Student: The target is a YdhG-like domain-containing protein from the Terrabacteria group, possibly just one domain of it: MMAAPASVEEYLVALPERQRVALGMLRKTIKAAAPGVTEAISYGMPAFKLNGRFLVSYAAFRNHCSLFPASEAVREALGEELKPYFTGKGTIRFSADEPLPGALVKRIVQVRIEEIAARSRR

The starting binder is a nanobody of 125 residues: QVQLVESGGGLVQAGGSLRLSCAASGRFFYQYAMGWFRQAPGKEREFVAAINRDGGSTYYADSVKGRFTISRDNAKNTVYLQMNSLKPEDTAVYYCAARDPLRDDYSSTSAVDYWGQGTQVTVSS

Modelled complex:
């Protein structure tokens, strides 16, 4: 019986190489775009928090990787740019072989930061 | 990466009960939503029940609602299907499924990453 990963590092090291490389690069890009984030495992998946609030999470599945949330604000701000990766409500799906462009990831994170900040000022 | 093994199937009289178990192995069980599907001879695999990652939300096919209960014990990496008031039309091979929790089509087979081998349930008159 295998336990859930205790850390993001433990999660990533257990992945097949292609997914580990892809999600490792995603992790690095998010950390650079959101100074001050903390990391945890939430529901068995890596999650980033900013100022105690959920920022984004990511995971590897059998045949794809996911980044979430694709909130309403994220979808509105990115529109056509997000469309190739949006496969349902609230999630962004990609292949380890065709990772999300870094500029797109930075935009998603920027929108999420603004969204979190707006909710905090209410 | 995730392997699913069902148990608890068998022969039971109509009106009886069975409890199916699905033992999961693999590091990533916690990140999956889980479900049960069934397939009778000559029919397509059909949805029975689904449960989210933390057990807080459950969903049922209309044909089993009120009679079947899905649950999960994440400490034991196990999913259960309690089947009460069984009918002959419940006769099928029952499959455990690990599915993408980020899709809202919980009854679709297209969201399933991993299937078990199945366990036979036979309900006699």
């Amino acid at each position: 019986m295998m336990a859930a990963p205790a850390s993001v590092e433990e999660y990533l090291v257990a992945l097949p190489e292609r997914q580990r490389v892809a999600l490792g690069m995603l992790r690095k890009t998010i950390k650079a775009a959101a100074p001050g984030v903390t990391e945890a495992i939430s529901y068995g998946m890596p999650a980033f928090k900013l100022n105690g609030r959920f920022l984004v999470s990511y995971a590897a599945f059998r045949n794809h990787c996911s980044l979430f949330p694709a909130s309403e604000a994220v979808r509105e701000a990115l529109g056509e740019e997000l469309k190739p990766y949006f496969t349902g409500k609230g999630t962004i799906r990609f292949s380890a072989d065709e990772p999300l462009p870094g500029a797109l990831v930075k935009r998603i994170v920027q929108v999420r930061i603004e969204e979190i900040a707006a909710r905090s000022r209410r | 990466q995730v392997q699913l093994v069902e148990s608890g199937g068998g022969l039971v009289q109509a009106g009886g009960s069975l409890r199916l178990s699905c033992a999961a192995s693999g590091r990533f069980f916690y990140q999956y939503a889980m479900g049960w599907f069934r397939q009778a001879p000559g029919k397509e695999r059909e949805f029975v029940a689904a449960i989210n990652r933390d057990g807080g939300s459950t969903y049922y096919a209309d044909s089993v609602k009120g009679r079947f209960t899905i649950s999960r014990d994440n400490a034991k990496n196990t999913v259960y299907l309690q089947m009460n008031s069984l009918k002959p039309e419940d006769t099928a091979v029952y499959y455990c499924a690990a599915r993408d929790p980020l899709r809202d089509d919980y009854s679709s087979t297209s969201a399933v990453d991993y299937w078990g081998q199945g366990t036979q349930v036979t309900v006699s008159s």

How does it sit on the target?

Tutor: Every structure and binding change here comes from a model's prediction, with nothing measured. Numbering runs sequentially along each chain, without an antibody scheme.

In the binder's CDR1, Arg27 forms a salt bridge with target Glu10, Phe28 lies against target Tyr11, Ala14 and Leu15, and Gln31 hydrogen-bonds to target Tyr11 and the Ala60 backbone. CDR2 meets target Tyr43, while CDR3 reaches target Phe61, Arg62, His64 and Phe68.

Student: The first trial substitutes Tyr30→Phe in the binder's CDR1. Would the variant be predicted to bind less well than its parent, the best design so far?

Tutor: No, about as well, so the parent stays. Both rings rest against target Ala3 and Ala4, which suggests that the tyrosine hydroxyl adds little.

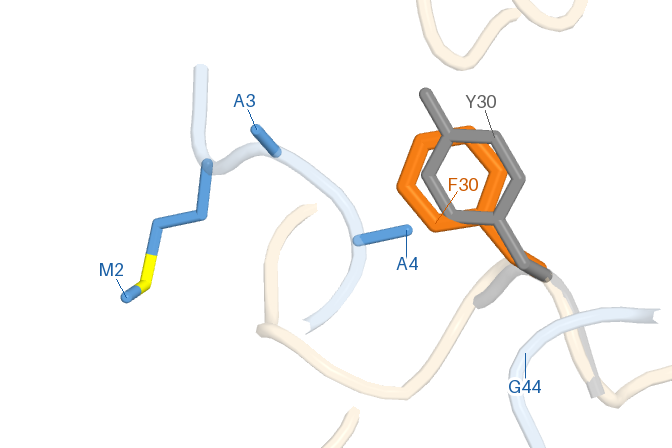
Tyr30→Phe near target Ala3 and Ala4, with the old side chain gray, the new one orange and target residues blue. Throughout, dashed lines are the polar contacts of just the one model drawn; the description keeps to bonds found in a majority of the models.

Student: Say whether Arg53→Ser in CDR2, together with Asp113→Tyr in CDR3, raises predicted binding.

Tutor: It doesn't; it lowers it sharply. In the parent, binder Arg53 leans on target Tyr43, and binder Asp113 makes backbone hydrogen bonds with target Arg62. The variant cannot be placed reliably, and this trial cannot divide the blame between the substitutions.

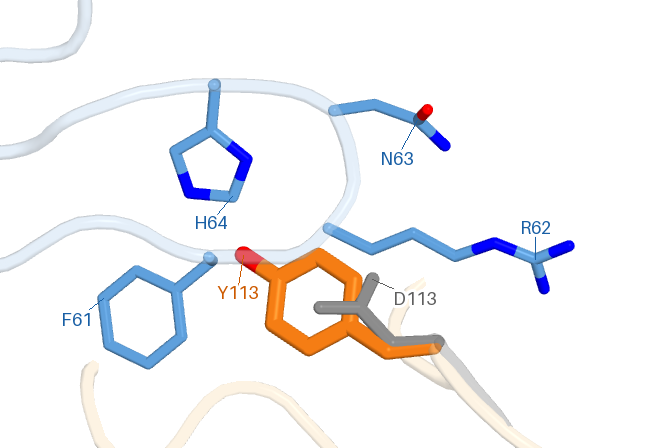
Asp113→Tyr, laid onto the parent's pose, beside target Phe61, Arg62 and His64.

Student: Any predicted binding penalty from Gly26→Ala in CDR1?

Tutor: Yes, a large one, and the pose becomes uncertain. Binder Gly26 only grazes target Met2, so contacts don't explain it. Perhaps the loop needs a backbone shape that glycine adopts more easily.

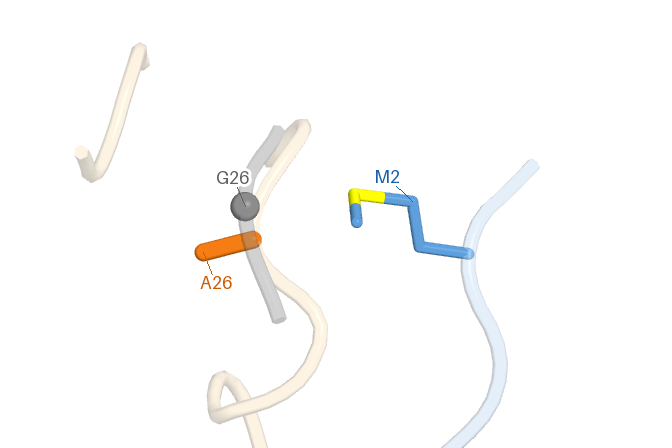
Gly26→Ala near target Met2.

Student: Is modelled binding tighter or looser after Tyr114→Trp in CDR3?

Tutor: Tighter, and this becomes the parent. Both rings lie against target Arg62, but tryptophan's broader face may suit that long, positively charged side chain better. Binder Arg27 also shifts its packing from target Ala14 toward Pro5 and Glu10.

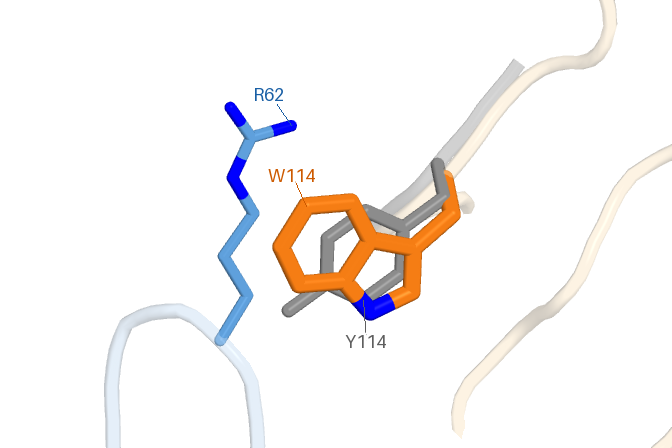
Tyr114→Trp beside target Arg62.

Student: Could Asp100→Glu with Arg103→Pro, both in CDR3, cost the binder some of its grip?

Tutor: No, the predicted grip tightens, and both are carried forward. Binder Glu100 keeps the aspartate's hydrogen bond to target His64 and, being longer, adds a salt bridge with target Arg93. Binder Arg103 sits near that same positive charge in the parent; proline removes the likely repulsion while making no lasting contact itself.

Elsewhere, binder Leu102 loses its hydrophobic contacts, while binder Pro101 gains target Phe68, and binder Arg53 and Asp104 gain hydrogen bonds. Better charge matching is a plausible explanation, but neither substitution can be credited alone.

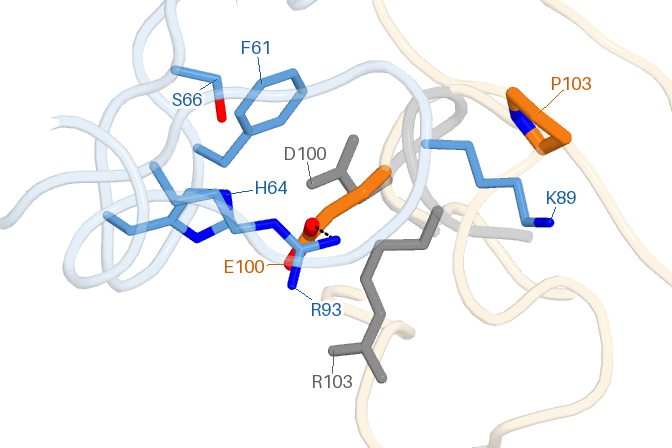
Asp100→Glu and Arg103→Pro near target Phe61, His64, Lys89 and Arg93.

Student: Would Trp114→Lys make the binder better?

Tutor: Probably not; it looks far worse in the prediction, with no dependable pose. Lysine removes the ring lying against target Arg62 and brings a like charge. Together with the tyrosine and tryptophan results, that suggests this position wants an aromatic face.

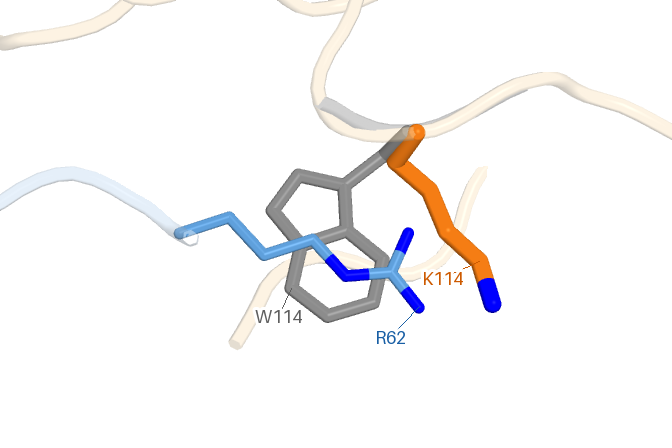
Trp114→Lys, laid onto the parent's pose, beside target Arg62.

Student: Would a variant with Tyr30→Phe and Arg53→Trp be expected to bind less well than the parent?

Tutor: Yes, less well. Binder Phe30 keeps the tyrosine's contact with target Ala4 and adds Ala3. Binder Trp53 still touches target Tyr43, but loses arginine's hydrogen bonds to the target's Ser42 and Tyr43 backbone and its contact with Met45. Some CDR3 contacts also go. Since Tyr30→Phe is neutral on the starting design, position 53 is the likelier cause.

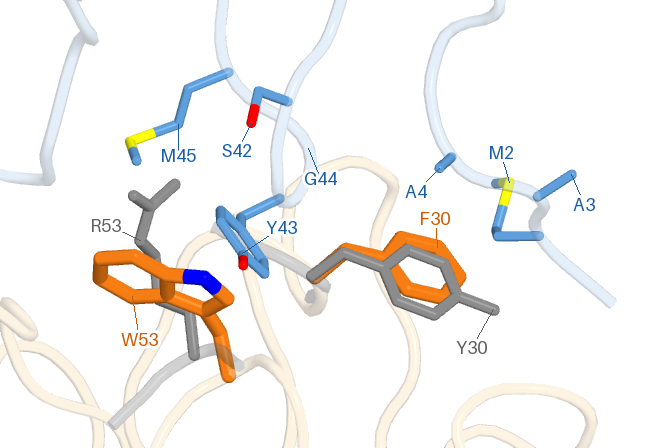
Tyr30→Phe and Arg53→Trp near target Ala3, Ala4, Ser42, Tyr43 and Met45.

Student: Say whether Asp113→Tyr on its own raises computed binding.

Tutor: It doesn't; binding falls steeply, and the model finds no convincing placement. Binder Asp113 fits against target Arg62 with backbone hydrogen bonds, an arrangement that a bulky, uncharged ring may disrupt. This substitution could account for the earlier paired loss, though the parent differs and Arg53→Ser is not cleared.

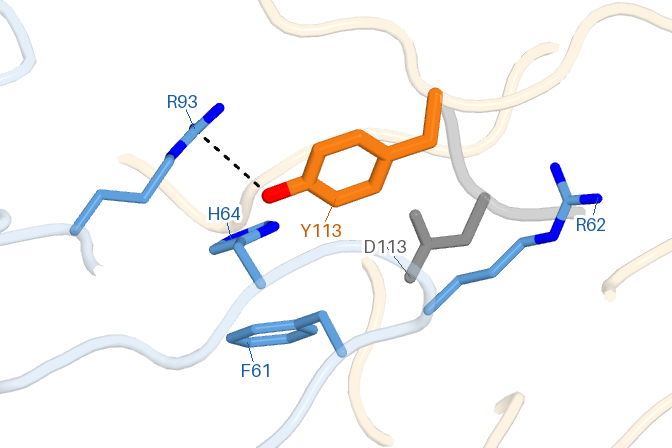
Asp113→Tyr near target Phe61, Arg62, His64 and Arg93.

Student: Any penalty expected from Arg27→Ser in CDR1 with Asp54→Asn in CDR2?

Tutor: Yes, a heavy one. Binder Arg27 spans target Met2, Pro5 and Ala14, whereas the short serine only brushes Met2. Binder Asn54 touches target Tyr43 just as the aspartate does, and several CDR3 contacts are lost. The shortened reach at 27 is the more visible change, but the lost charge at 54 may matter too.

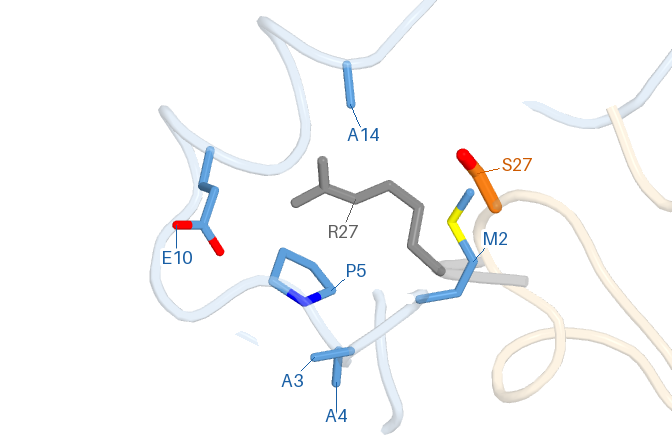
Arg27→Ser near target Met2, Pro5, Glu10 and Ala14.

Student: Tighter or looser predicted binding after Tyr32→Arg in CDR1 with Asp113→Leu?

Tutor: Much looser, with the pose left unresolved. Binder Tyr32 normally rests on target Phe61, and binder Asp113 holds target Arg62. The pair removes a ring and a negative charge while adding a positive one near that arginine. Either substitution could be responsible.

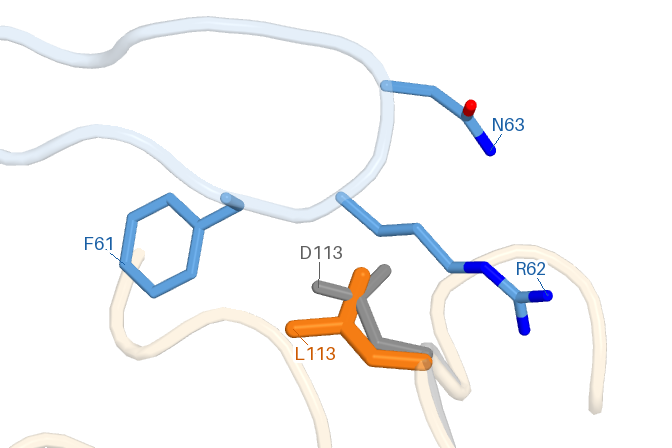
Asp113→Leu, laid onto the parent's pose, beside target Phe61, Arg62 and Asn63.

Student: Could Arg53→Leu alone cost some grip?

Tutor: Yes, the modelled grip loosens. Like tryptophan, leucine keeps contact with target Tyr43 but gives up target Met45 and the backbone hydrogen bonds at Ser42 and Tyr43. That common loss suggests hydrophobic contact cannot replace arginine's long reach and hydrogen-bond donors.

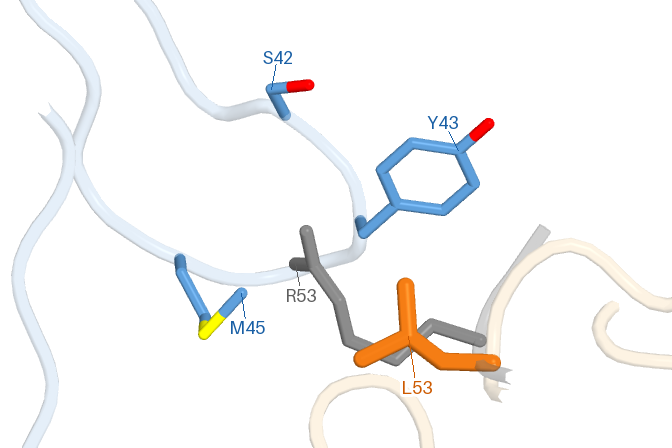
Arg53→Leu beside target Ser42, Tyr43 and Met45.

Student: Would Tyr32→Trp improve the binder?

Tutor: Probably not; predicted binding is far worse, and no pose is trustworthy. Binder Tyr32 sits against target Phe61, and simply staying aromatic is evidently not enough. The larger ring may not fit, though without a pose that remains a guess.

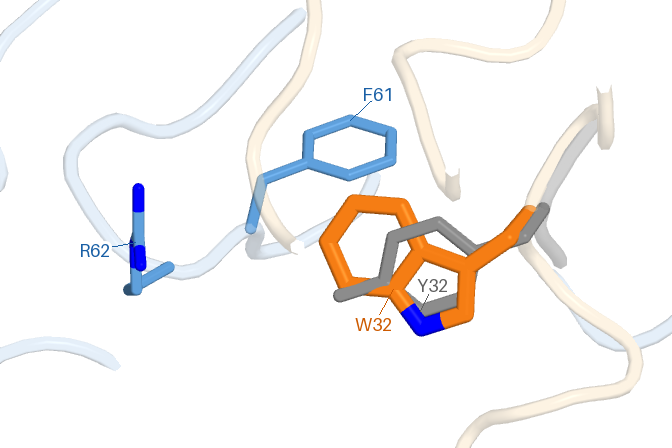
Tyr32→Trp near target Phe61 and Arg62.

Student: Would the Asp104→Tyr variant, in CDR3, bind less well in the prediction?

Tutor: No, about as well, and the parent is kept. Binder Asp104 hydrogen-bonds to target Thr87 and the Lys89 backbone, while tyrosine instead lies along target Lys89 and Gly90. The new packing seems to offset the lost hydrogen bonds.

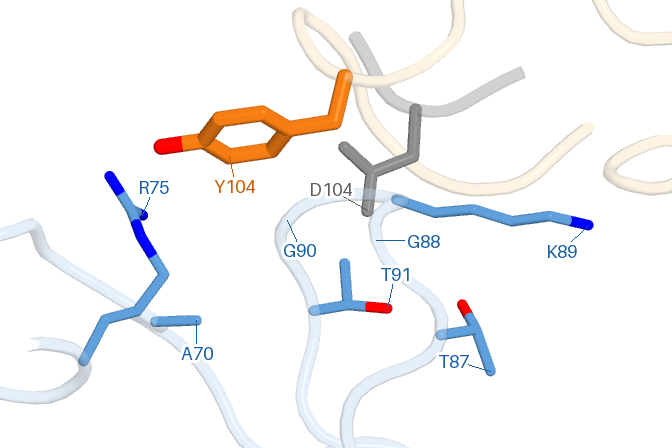
Asp104→Tyr beside target Thr87, Lys89 and Gly90.

Student: Say whether Tyr30→Ile raises predicted binding.

Tutor: It does, and this becomes the parent. Binder Tyr30 touches target Ala4, but isoleucine settles against target Tyr43 and Gly44, in the loop that binder Arg53 also holds. A compact, branched side chain may fit there in a way that neither tyrosine nor phenylalanine does. The gain comes despite binder Asp104 losing its hydrogen bond to target Thr87.

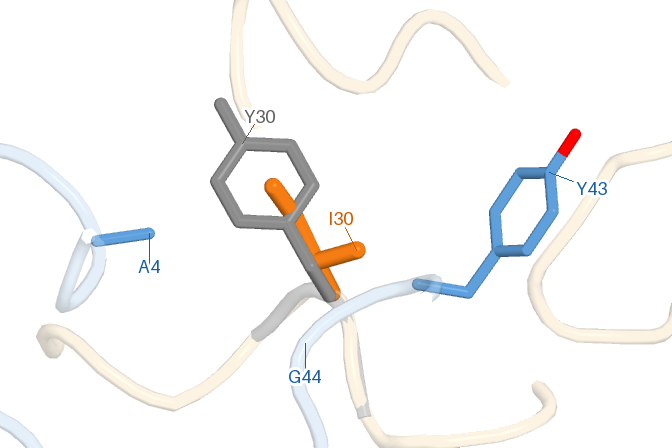
Tyr30→Ile near target Ala4, Tyr43 and Gly44.

Student: Any computed penalty from Arg27→Pro?

Tutor: Yes, a penalty. In this parent, binder Arg27 forms a salt bridge with target Glu10, hydrogen-bonds to the target's Ala3 backbone and lies along Met2 and Pro5. Proline keeps only Met2, and binder Arg53 also loses its bond to target Ser42. As with serine, a short, uncharged residue seems unable to cover this site.

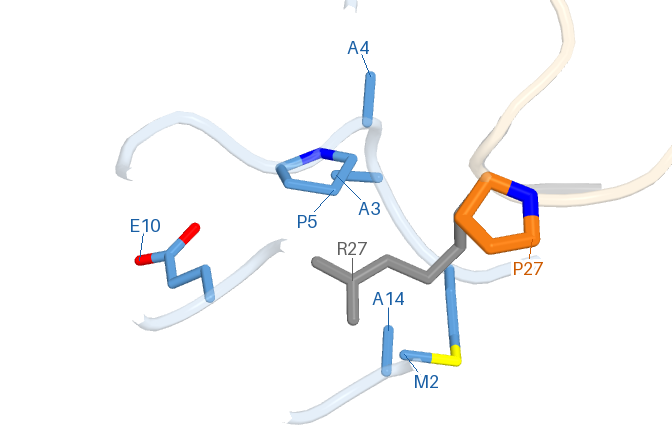
Arg27→Pro near target Met2, Ala3, Pro5 and Glu10.

Student: Which design comes out best overall?

Tutor: The one carrying Tyr30→Ile, Asp100→Glu, Arg103→Pro and Tyr114→Trp. It is predicted to bind far better than the start, although confidence in its interface is only moderate. Its sequence is: QVQLVESGGGLVQAGGSLRLSCAASGRFFIQYAMGWFRQAPGKEREFVAAINRDGGSTYYADSVKGRFTISRDNAKNTVYLQMNSLKPEDTAVYYCAAREPLPDDYSSTSAVDWWGQGTQVTVSS

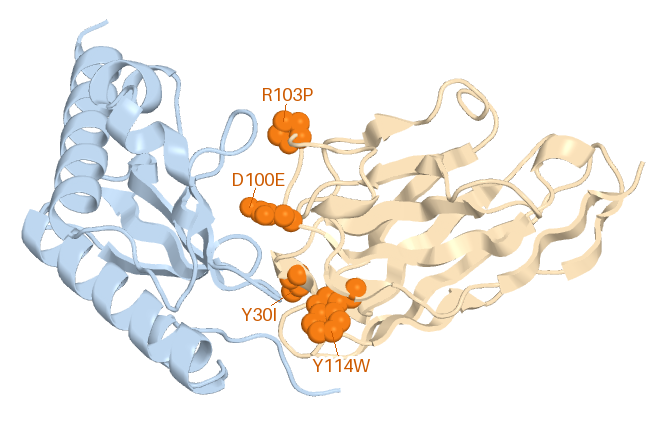
The final complex, with the target pale blue, the binder pale orange and side chains that differ from the start as orange spheres.

Student: So what does this target want from a binder?

Tutor: Around target Arg62 and Phe61, the predictions favor a broad aromatic ring at binder position 114, aspartate at 113 and tyrosine at 32. Near target Arg93, they favor glutamate at 100 paired with proline at 103. The target's Ser42 to Met45 stretch suits a long hydrogen-bond donor, arginine, at binder position 53 and a branched hydrophobic residue, isoleucine, at 30. Target Glu10 and its surroundings suit the binder's long, positive Arg27. Binder Phe28, Gln31 and Pro101 also carry the interface, though no trial tests them, while position 104 accepts aspartate or tyrosine.

The predictions argue against positive charge at binder positions facing target Arg62 or Arg93, bulky hydrophobic residues at 113, a larger ring at 32, and shortening either Arg27 or Arg53. They also favor keeping binder Gly26, however little of the target it touches.